The target is a putative head-tail adaptor from an unclassified Caudoviricetes phage, possibly just one domain of the protein. The site combines a short helical stretch near its N-terminus with neighboring strands and loops, and the binder is a 64-residue miniprotein.

Target sequence: MAKSVRTGEMRTAVEFYSVEHGINANGFPTETEKALFSGPVACKWVTAHGSEAMENMRLNLEQTATLTTRYTPKITVRSRCRRKDDPAGQEWEIVNLNDVEGRHKTLEIYVRRVVKA

Starting binder: QMVVYPDVEIEVEDVNKAQAIEYVEKLQVLVNTFEQQGLTKDEDYLISKRSLKILQKRKRELLQ

Backbone model:
């Protein structure tokens, strides 16, 4: 059937994970990252630019990006991700998901940079 | 021998060292993505998997 994203456009390796919260033996809160997949996922990655990026800065909002990959139910709005090619390991949180045309073929993932306070 | 990357058939003999390194790296992630999601009967997967195997051999030859 029709494809929404071409395989040649999925050139960014992205690690998806969830954050699990717990308490250690001393009663202190802990946070553990759990990978959603055995390795990175190939995605098309488009960082917000032009007028969208300027509006984000004007409103003091963090940088955003749109990812496109093949559909998977494992990625949820509670997931986070990192680009494998980013040595700083910038964390991105998922703000929305779209199963394109409801076809279970292409997943659009809208992400925002996680800011350390 | 022909391989497909990105969405174009190319002669594997025309793939230089830098291209081989990049193509294998990108195709490995793509193939793993299909396998992780159970899309192993997808035509794009099958083409990508075949191309990955051929390019892995080419890369090994170029890195000797």
């Amino acid at each position: 059937m029709a494809k929404s994203v071409r395989t040649g456009e999925m050139r960014t390796a992205v690690e998806f994970y969830s954050v699990e919260h717990g308490i250690n033996a001393n009663g202190f809160p802990t946070e553990t990252e759990k990978a959603l997949f055995s390795g990175p996922v190939a995605c098309k990655w488009v960082t917000a630019h032009g007028s969208e990026a300027m509006e984000n800065m004007r409103l003091n909002l963090e940088q955003t990006a749109t990812l496109t990959t093949r559909y998977t139910p494992k990625i949820t709005v509670r997931s986070r991700c990192r680009r494998k090619d980013d040595p700083a390991g910038q964390e991105w949180e998922i703000v929305n998901l779209n199963d394109v045309e409801g076809r279970h073929k292409t997943l659009e993932i809208y992400v925002r940079r996680v800011v350390k306070a | 021998q022909m391989v497909v990357y990105p969405d174009v058939e190319i002669e594997v003999e025309d793939v230089n060292k830098a291209q081989a390194i990049e193509y294998v790296e990108k195709l490995q992630v793509l193939v793993n993505t299909f396998e992780q999601q159970g899309l192993t009967k997808d035509e794009d997967y099958l083409i990508s998997k075949r191309s990955l195997k051929i390019l892995q051999k080419r890369k090994r030859e170029l890195l000797q």

All structures and binding changes here are computational predictions, with no measurement to confirm them. Each design is compared with the parent sequence, meaning the best one so far, and replacements always refer to the binder.

The first design is T33L, in the binder's first helix, where T33 hydrogen-bonds to the backbone of target A42. T33L likely disfavors complex formation, and strongly. No reliable bound arrangement emerges. Leucine is bulkier and has no hydroxyl, so it probably fits poorly against that backbone.

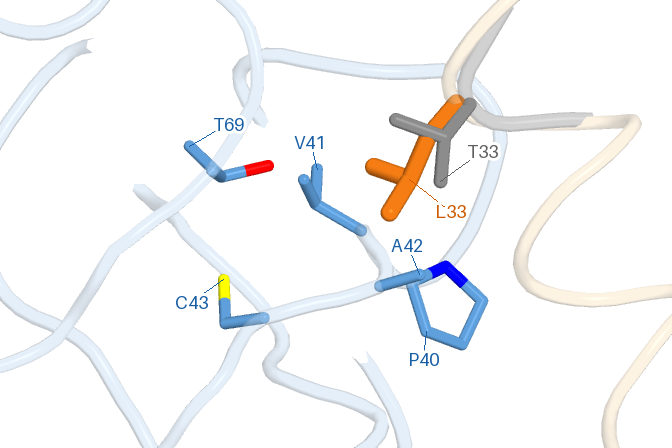
T33L overlaid on the parent's pose near target P40, V41 and A42, with the old side chain gray, the new one orange and target residues blue. Here and below, any dashes link polar atoms that lie close in one sampled model; some don't hold up in repeat predictions, and the text doesn't count them.

One turn along, Q37M replaces a glutamine resting against target T72. In this variant, the binder's predicted hold on the target is stronger. Methionine keeps that contact and adds target R70, whose long aliphatic stem plausibly suits a flexible, nonpolar neighbor. Q37M joins the parent sequence.

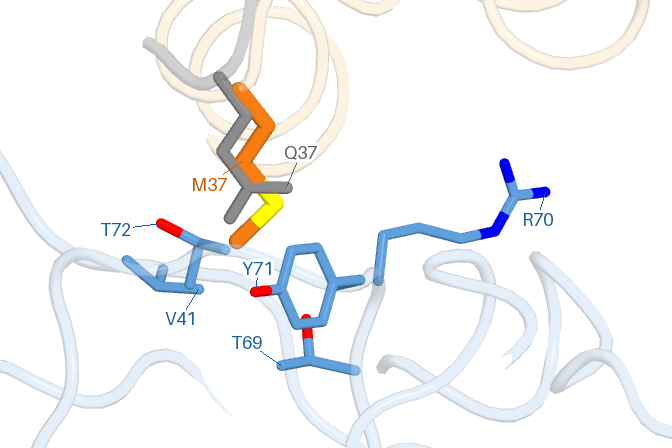
Q37M with target R70, Y71 and T72.

Next come P6E and K49F. Loop residue P6 only grazes target G8 and R11, while K49, in the second helix, has no lasting target contact. Honestly, this mutant looks like an improvement in the model. E6 lies against target R11 and forms a salt bridge with it, whereas F49 stays off the interface. The charge pair is a tempting explanation, but neither replacement is tested alone. Both carry forward.

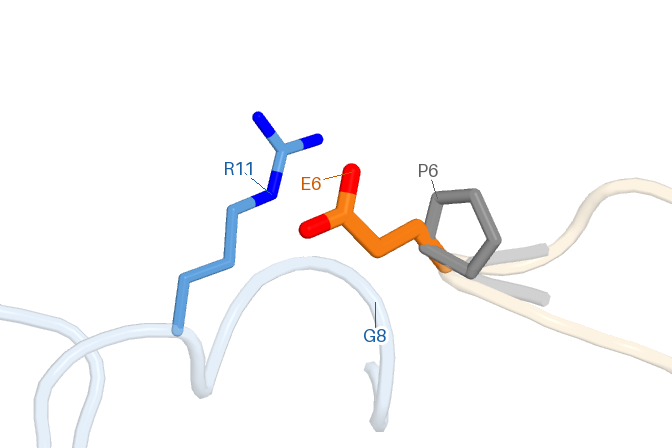
P6E with target G8 and R11.

E6L, F34K and Q36E alter that salt bridge, F34's contact with target T7 and R70, and Q36's hydrogen bonds to target S38. The combination likely disfavors complex formation by a wide margin. The model cannot place the binder convincingly. Lysine beside target R70 could be repulsive, though any of the three may be responsible.

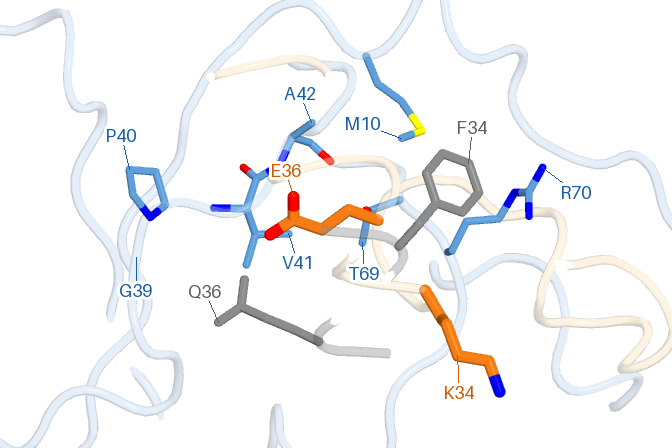
Q36E and F34K overlaid on the parent's pose, with target G39, P40, A42 and R70.

M37F changes the methionine lying against target R70 and T72. The binder's computed hold is much weaker. The ring reaches further, adding the target's own F37, V41 and Y71, but binder E6 and D7 lose their salt bridges to target R11 and R6. Perhaps fitting the ring costs the loop its grip.

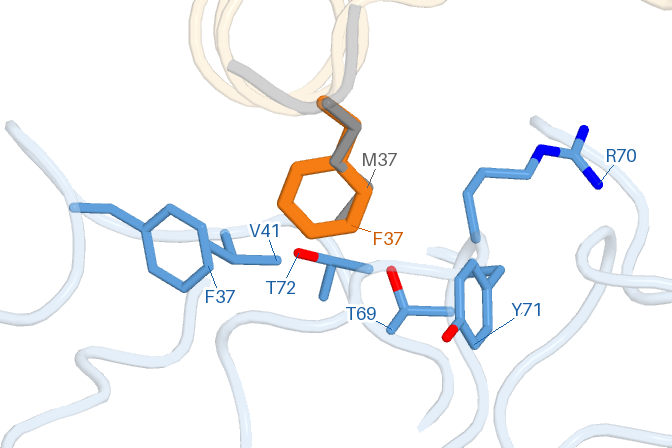
M37F with target F37, V41, R70, Y71 and T72.

Another design combines E6M, V29Y and Q36M. E6 pairs with target R11, V29 nestles among target A13, P40 and A42, and Q36 bonds to target S38. This mutant looks like a big step backward in the prediction, and its docking is uncertain. Tyrosine may crowd valine's niche, and the methionines give up polar interactions.

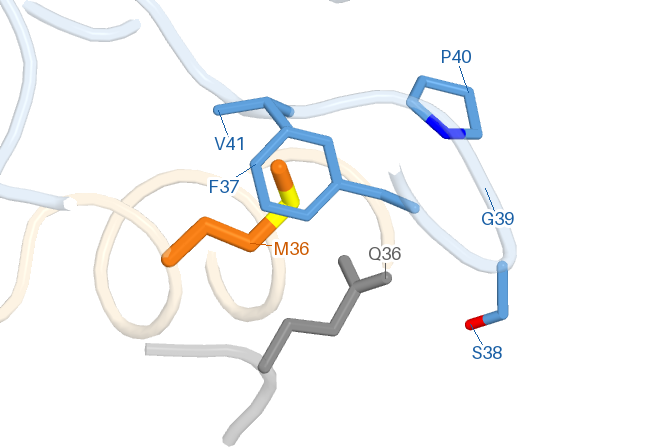
Q36M overlaid on the parent's pose, with target F37, S38, G39 and P40.

L39Y sits in the loop after the first helix, where leucine leans on target R70. It likely leaves complex formation about unaffected. Tyrosine keeps that contact and hydrogen-bonds to the backbone of target Y71, possibly gaining little because the bond merely replaces one to water. The parent sequence keeps leucine.

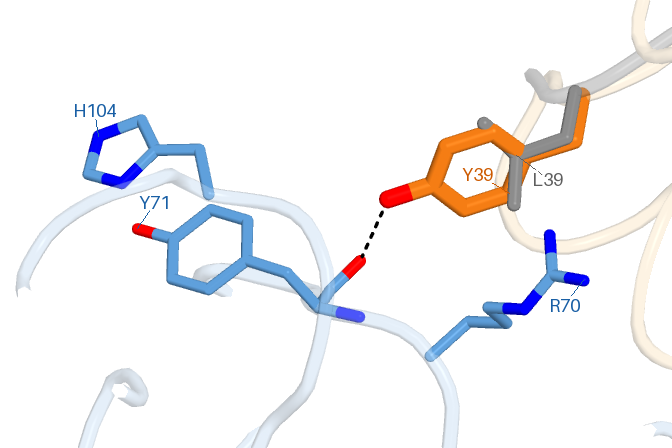
L39Y with target R70, Y71 and H104.

With E6Y and L30V, the residues replaced are the partner of target R11 and a first-helix leucine touching target T7. The predicted hold is far weaker, with no trustworthy complex to inspect. Losing the charge could matter, as could valine's shorter reach and lower helix propensity.

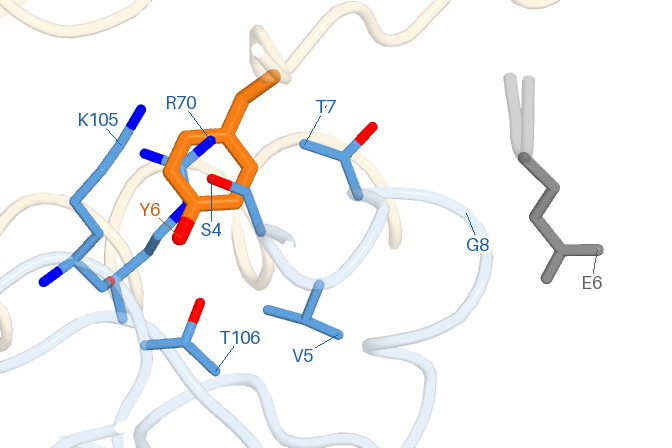
E6Y overlaid on the parent's pose, with target V5, T7, G8 and R70.

L30M and L39R replace the leucines against target T7 and R70, respectively. Honestly, the modelled mutant looks like a step backward. M30 adds target M10 and A42, and R39 hydrogen-bonds to the backbones of target Y71 and H104. Those gains don't explain the result, though putting arginine beside arginine might.

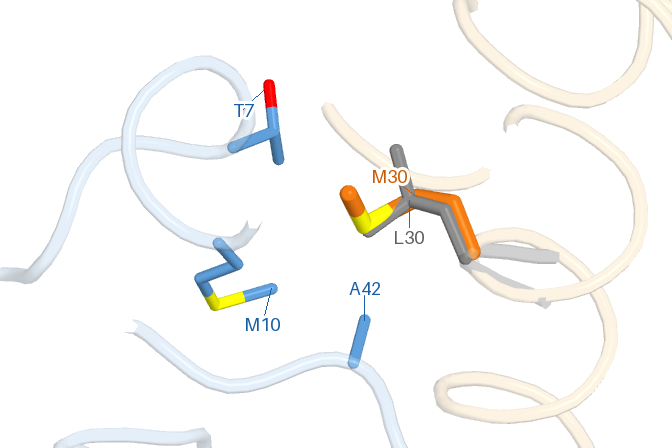
L30M with target T7, M10 and A42.

E6Q and T33D change the acid facing target R11 and the hydroxyl bonded to target A42. Together they likely disfavor complex formation heavily, and the binder's placement becomes doubtful. Aspartate is a reasonable suspect, since it is costly to bury and normally cannot donate a hydrogen bond, but it isn't isolated here.

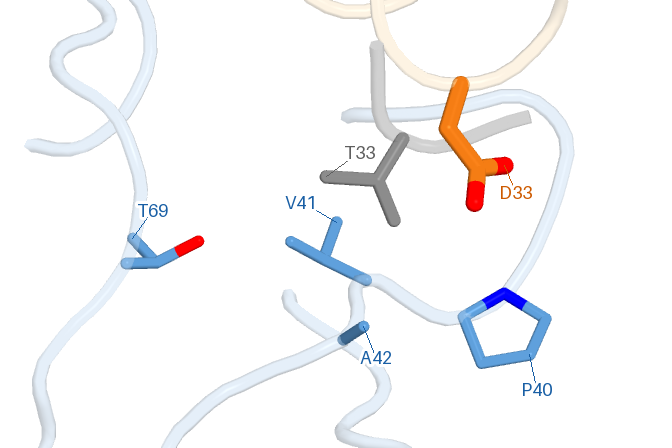
T33D with target P40, V41, A42 and T69.

Now take K26M, L30F and D42N. In the parent sequence, K26 bonds to the backbone of target R11, L30 touches target T7, and loop residue D42 salt-bridges target R70. The variant's hold is predicted to be weaker. M26 rests on target R11 and F30 reaches target M10, but N42 disengages, and binder D7, F34 and D44 lose interactions with target T7. The larger ring may be displacing its neighbors.

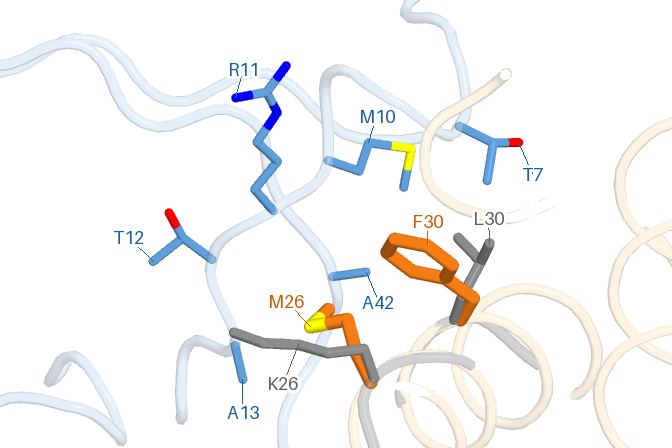
L30F and K26M with target T7, M10, R11 and A42.

D7K comes paired with M37L. D7 salt-bridges target R6 and hydrogen-bonds to target T7 and G8, while M37 contacts target R70 and T72. This one looks like a step backward computationally. L37 keeps those contacts and adds target F37, but K7 finds no stable partner and binder E6 lets go of target R11. Charge reversal beside these arginines is a plausible cause.

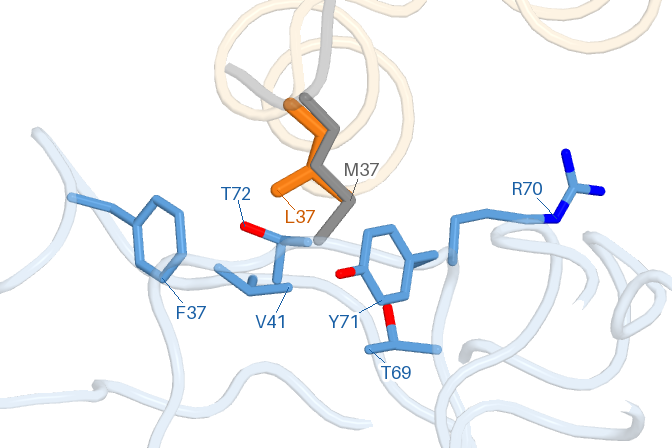
M37L with target F37, R70 and T72.

L30A, Q36H and D44E involve L30's contact with target T7, Q36's bonds to target S38, and second-helix D44, which touches target T7 and pairs with target R70. The set likely disfavors complex formation. A30 hardly reaches the target, H36 keeps only its contact with target F37, and E44 trades the salt bridge for hydrogen bonds to target T7. Binder E6 and D7 also lose polar interactions, so the cost may be widely spread.

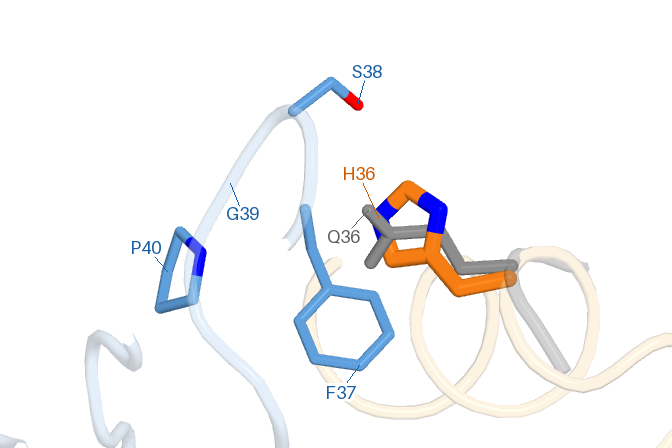
Q36H with target F37, S38, G39 and P40.

F34H, D42L and D44M all concern target R70, which the ring touches and both aspartates pair with. The modelled hold is much weaker, and no dependable binding geometry appears. Stripping both acids and the hydrophobic ring probably leaves that arginine poorly matched.

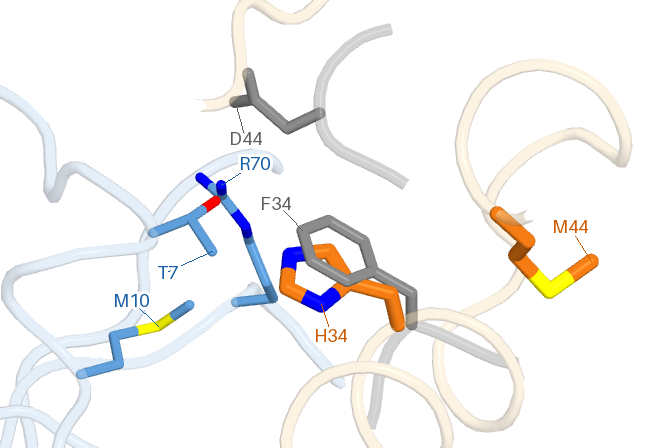
F34H and D44M with target T7, M10 and R70.

The next design has E35R, M37F and K41P. Neither first-helix E35 nor loop residue K41 steadily touches the target, while M37 meets target R70 and T72. Honestly, the mutant looks like an improvement in the prediction. Binder F37 again spreads across target F37, V41, R70, Y71 and T72. This time binder D7 keeps its salt bridge, although it loses hydrogen bonds and E6 loses its charge pair.

Since M37F alone fares badly, E35R, K41P or both must change the picture. Neither new residue engages the target, so contacts don't say how, though proline might stiffen the loop helpfully. All three enter the parent sequence.

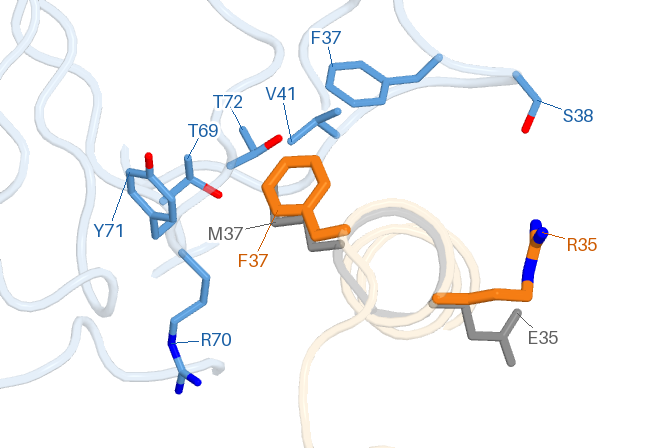
M37F and E35R with target F37, V41, R70, Y71 and T72.

E6Q and F37M change a glutamate now simply resting on target R11 and the ring spanning target F37 to T72. The pair likely leaves complex formation roughly unaffected and isn't kept. Q6 adds a backbone hydrogen bond to target R11, M37 covers less surface, and binder D44 regains its salt bridge to target R70. Either the changes offset each other or neither charge nor ring is essential here.

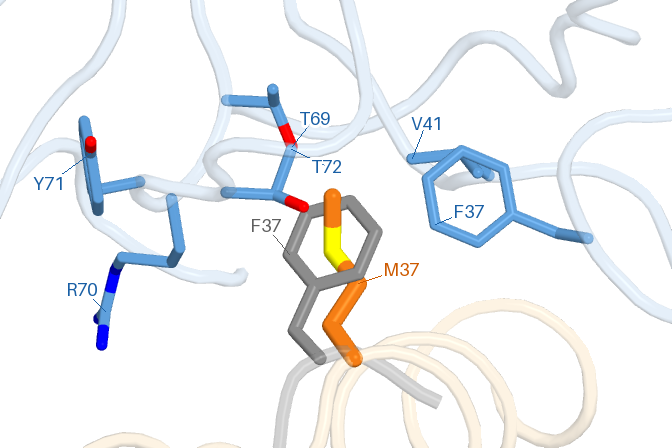
F37M with target F37, V41, R70, Y71 and T72.

F34Y and L39A modify two nonpolar neighbors of target R70, with F34 also touching target T7. The binder's predicted hold is far weaker. Y34 keeps its contacts and adds a hydrogen bond to target R70, while A39 scarcely reaches it. Lost nonpolar cover, an awkwardly buried hydroxyl or both could be the reason.

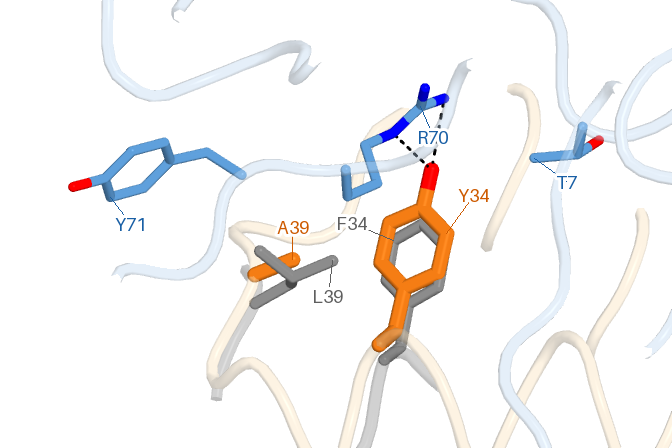
F34Y and L39A with target T7, R70 and Y71.

R35H and F37Q replace an arginine with no persistent target contact and the ring over the target's V41, Y71 and T72 patch. The computed mutant looks like a large step backward, with no credible docked structure. Glutamine probably suits this patch less well, in line with Q37M, though R35H may contribute.

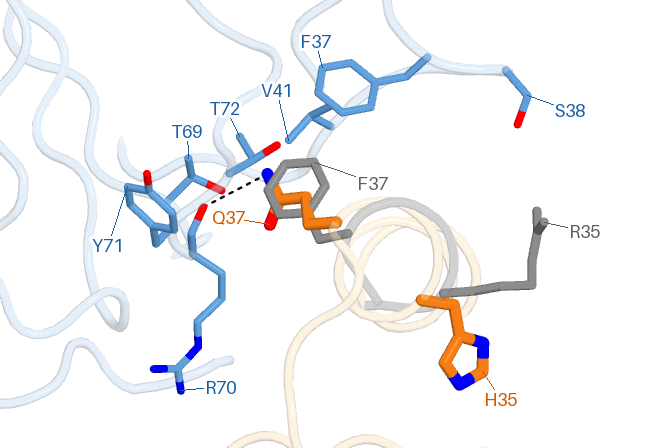
F37Q and R35H with target F37, V41, R70, Y71 and T72.

The best design overall carries P6E, E35R, Q37F, K41P and K49F, and is predicted to bind far better than the start, with a confidently modelled interface.

Final binder: QMVVYEDVEIEVEDVNKAQAIEYVEKLQVLVNTFRQFGLTPDEDYLISFRSLKILQKRKRELLQ

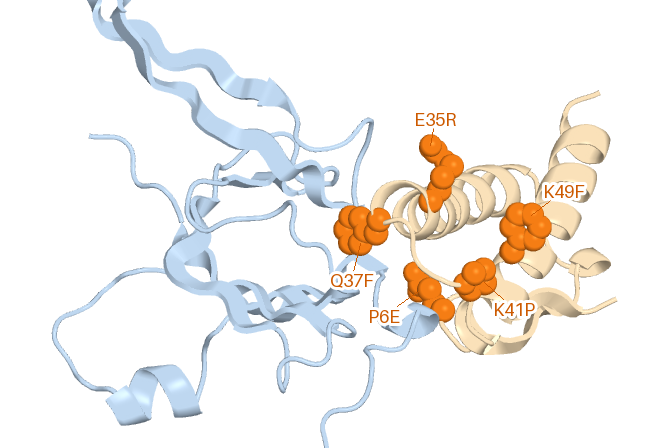
The final complex, with the target pale blue, the binder pale orange and side chains that differ from the start as orange spheres.

So what does this target want? The predictions favor a first helix with compact V29 against target A13 and P40 to A42, L30 and F34 over target T7, T33 bonded to the backbone of target A42, and Q36 bonded around target S38. Binder position 37 prefers a nonpolar side chain, either methionine or, alongside R35 and P41, phenylalanine. Binder position 39 accepts leucine or tyrosine.

Around that core, the models favor acids facing target arginines and lysines: D7 to target R6, D42 and nearby D44 at target R70, and E25 to target K84. Binder position 6 appears to tolerate glutamate or glutamine. Avoid leucine at binder position 33, and be wary of positive charge at 7, 34 or 39 and small residues at 30 or 39, though that caution rests on combined replacements. Extra contacts alone don't reliably improve predicted binding.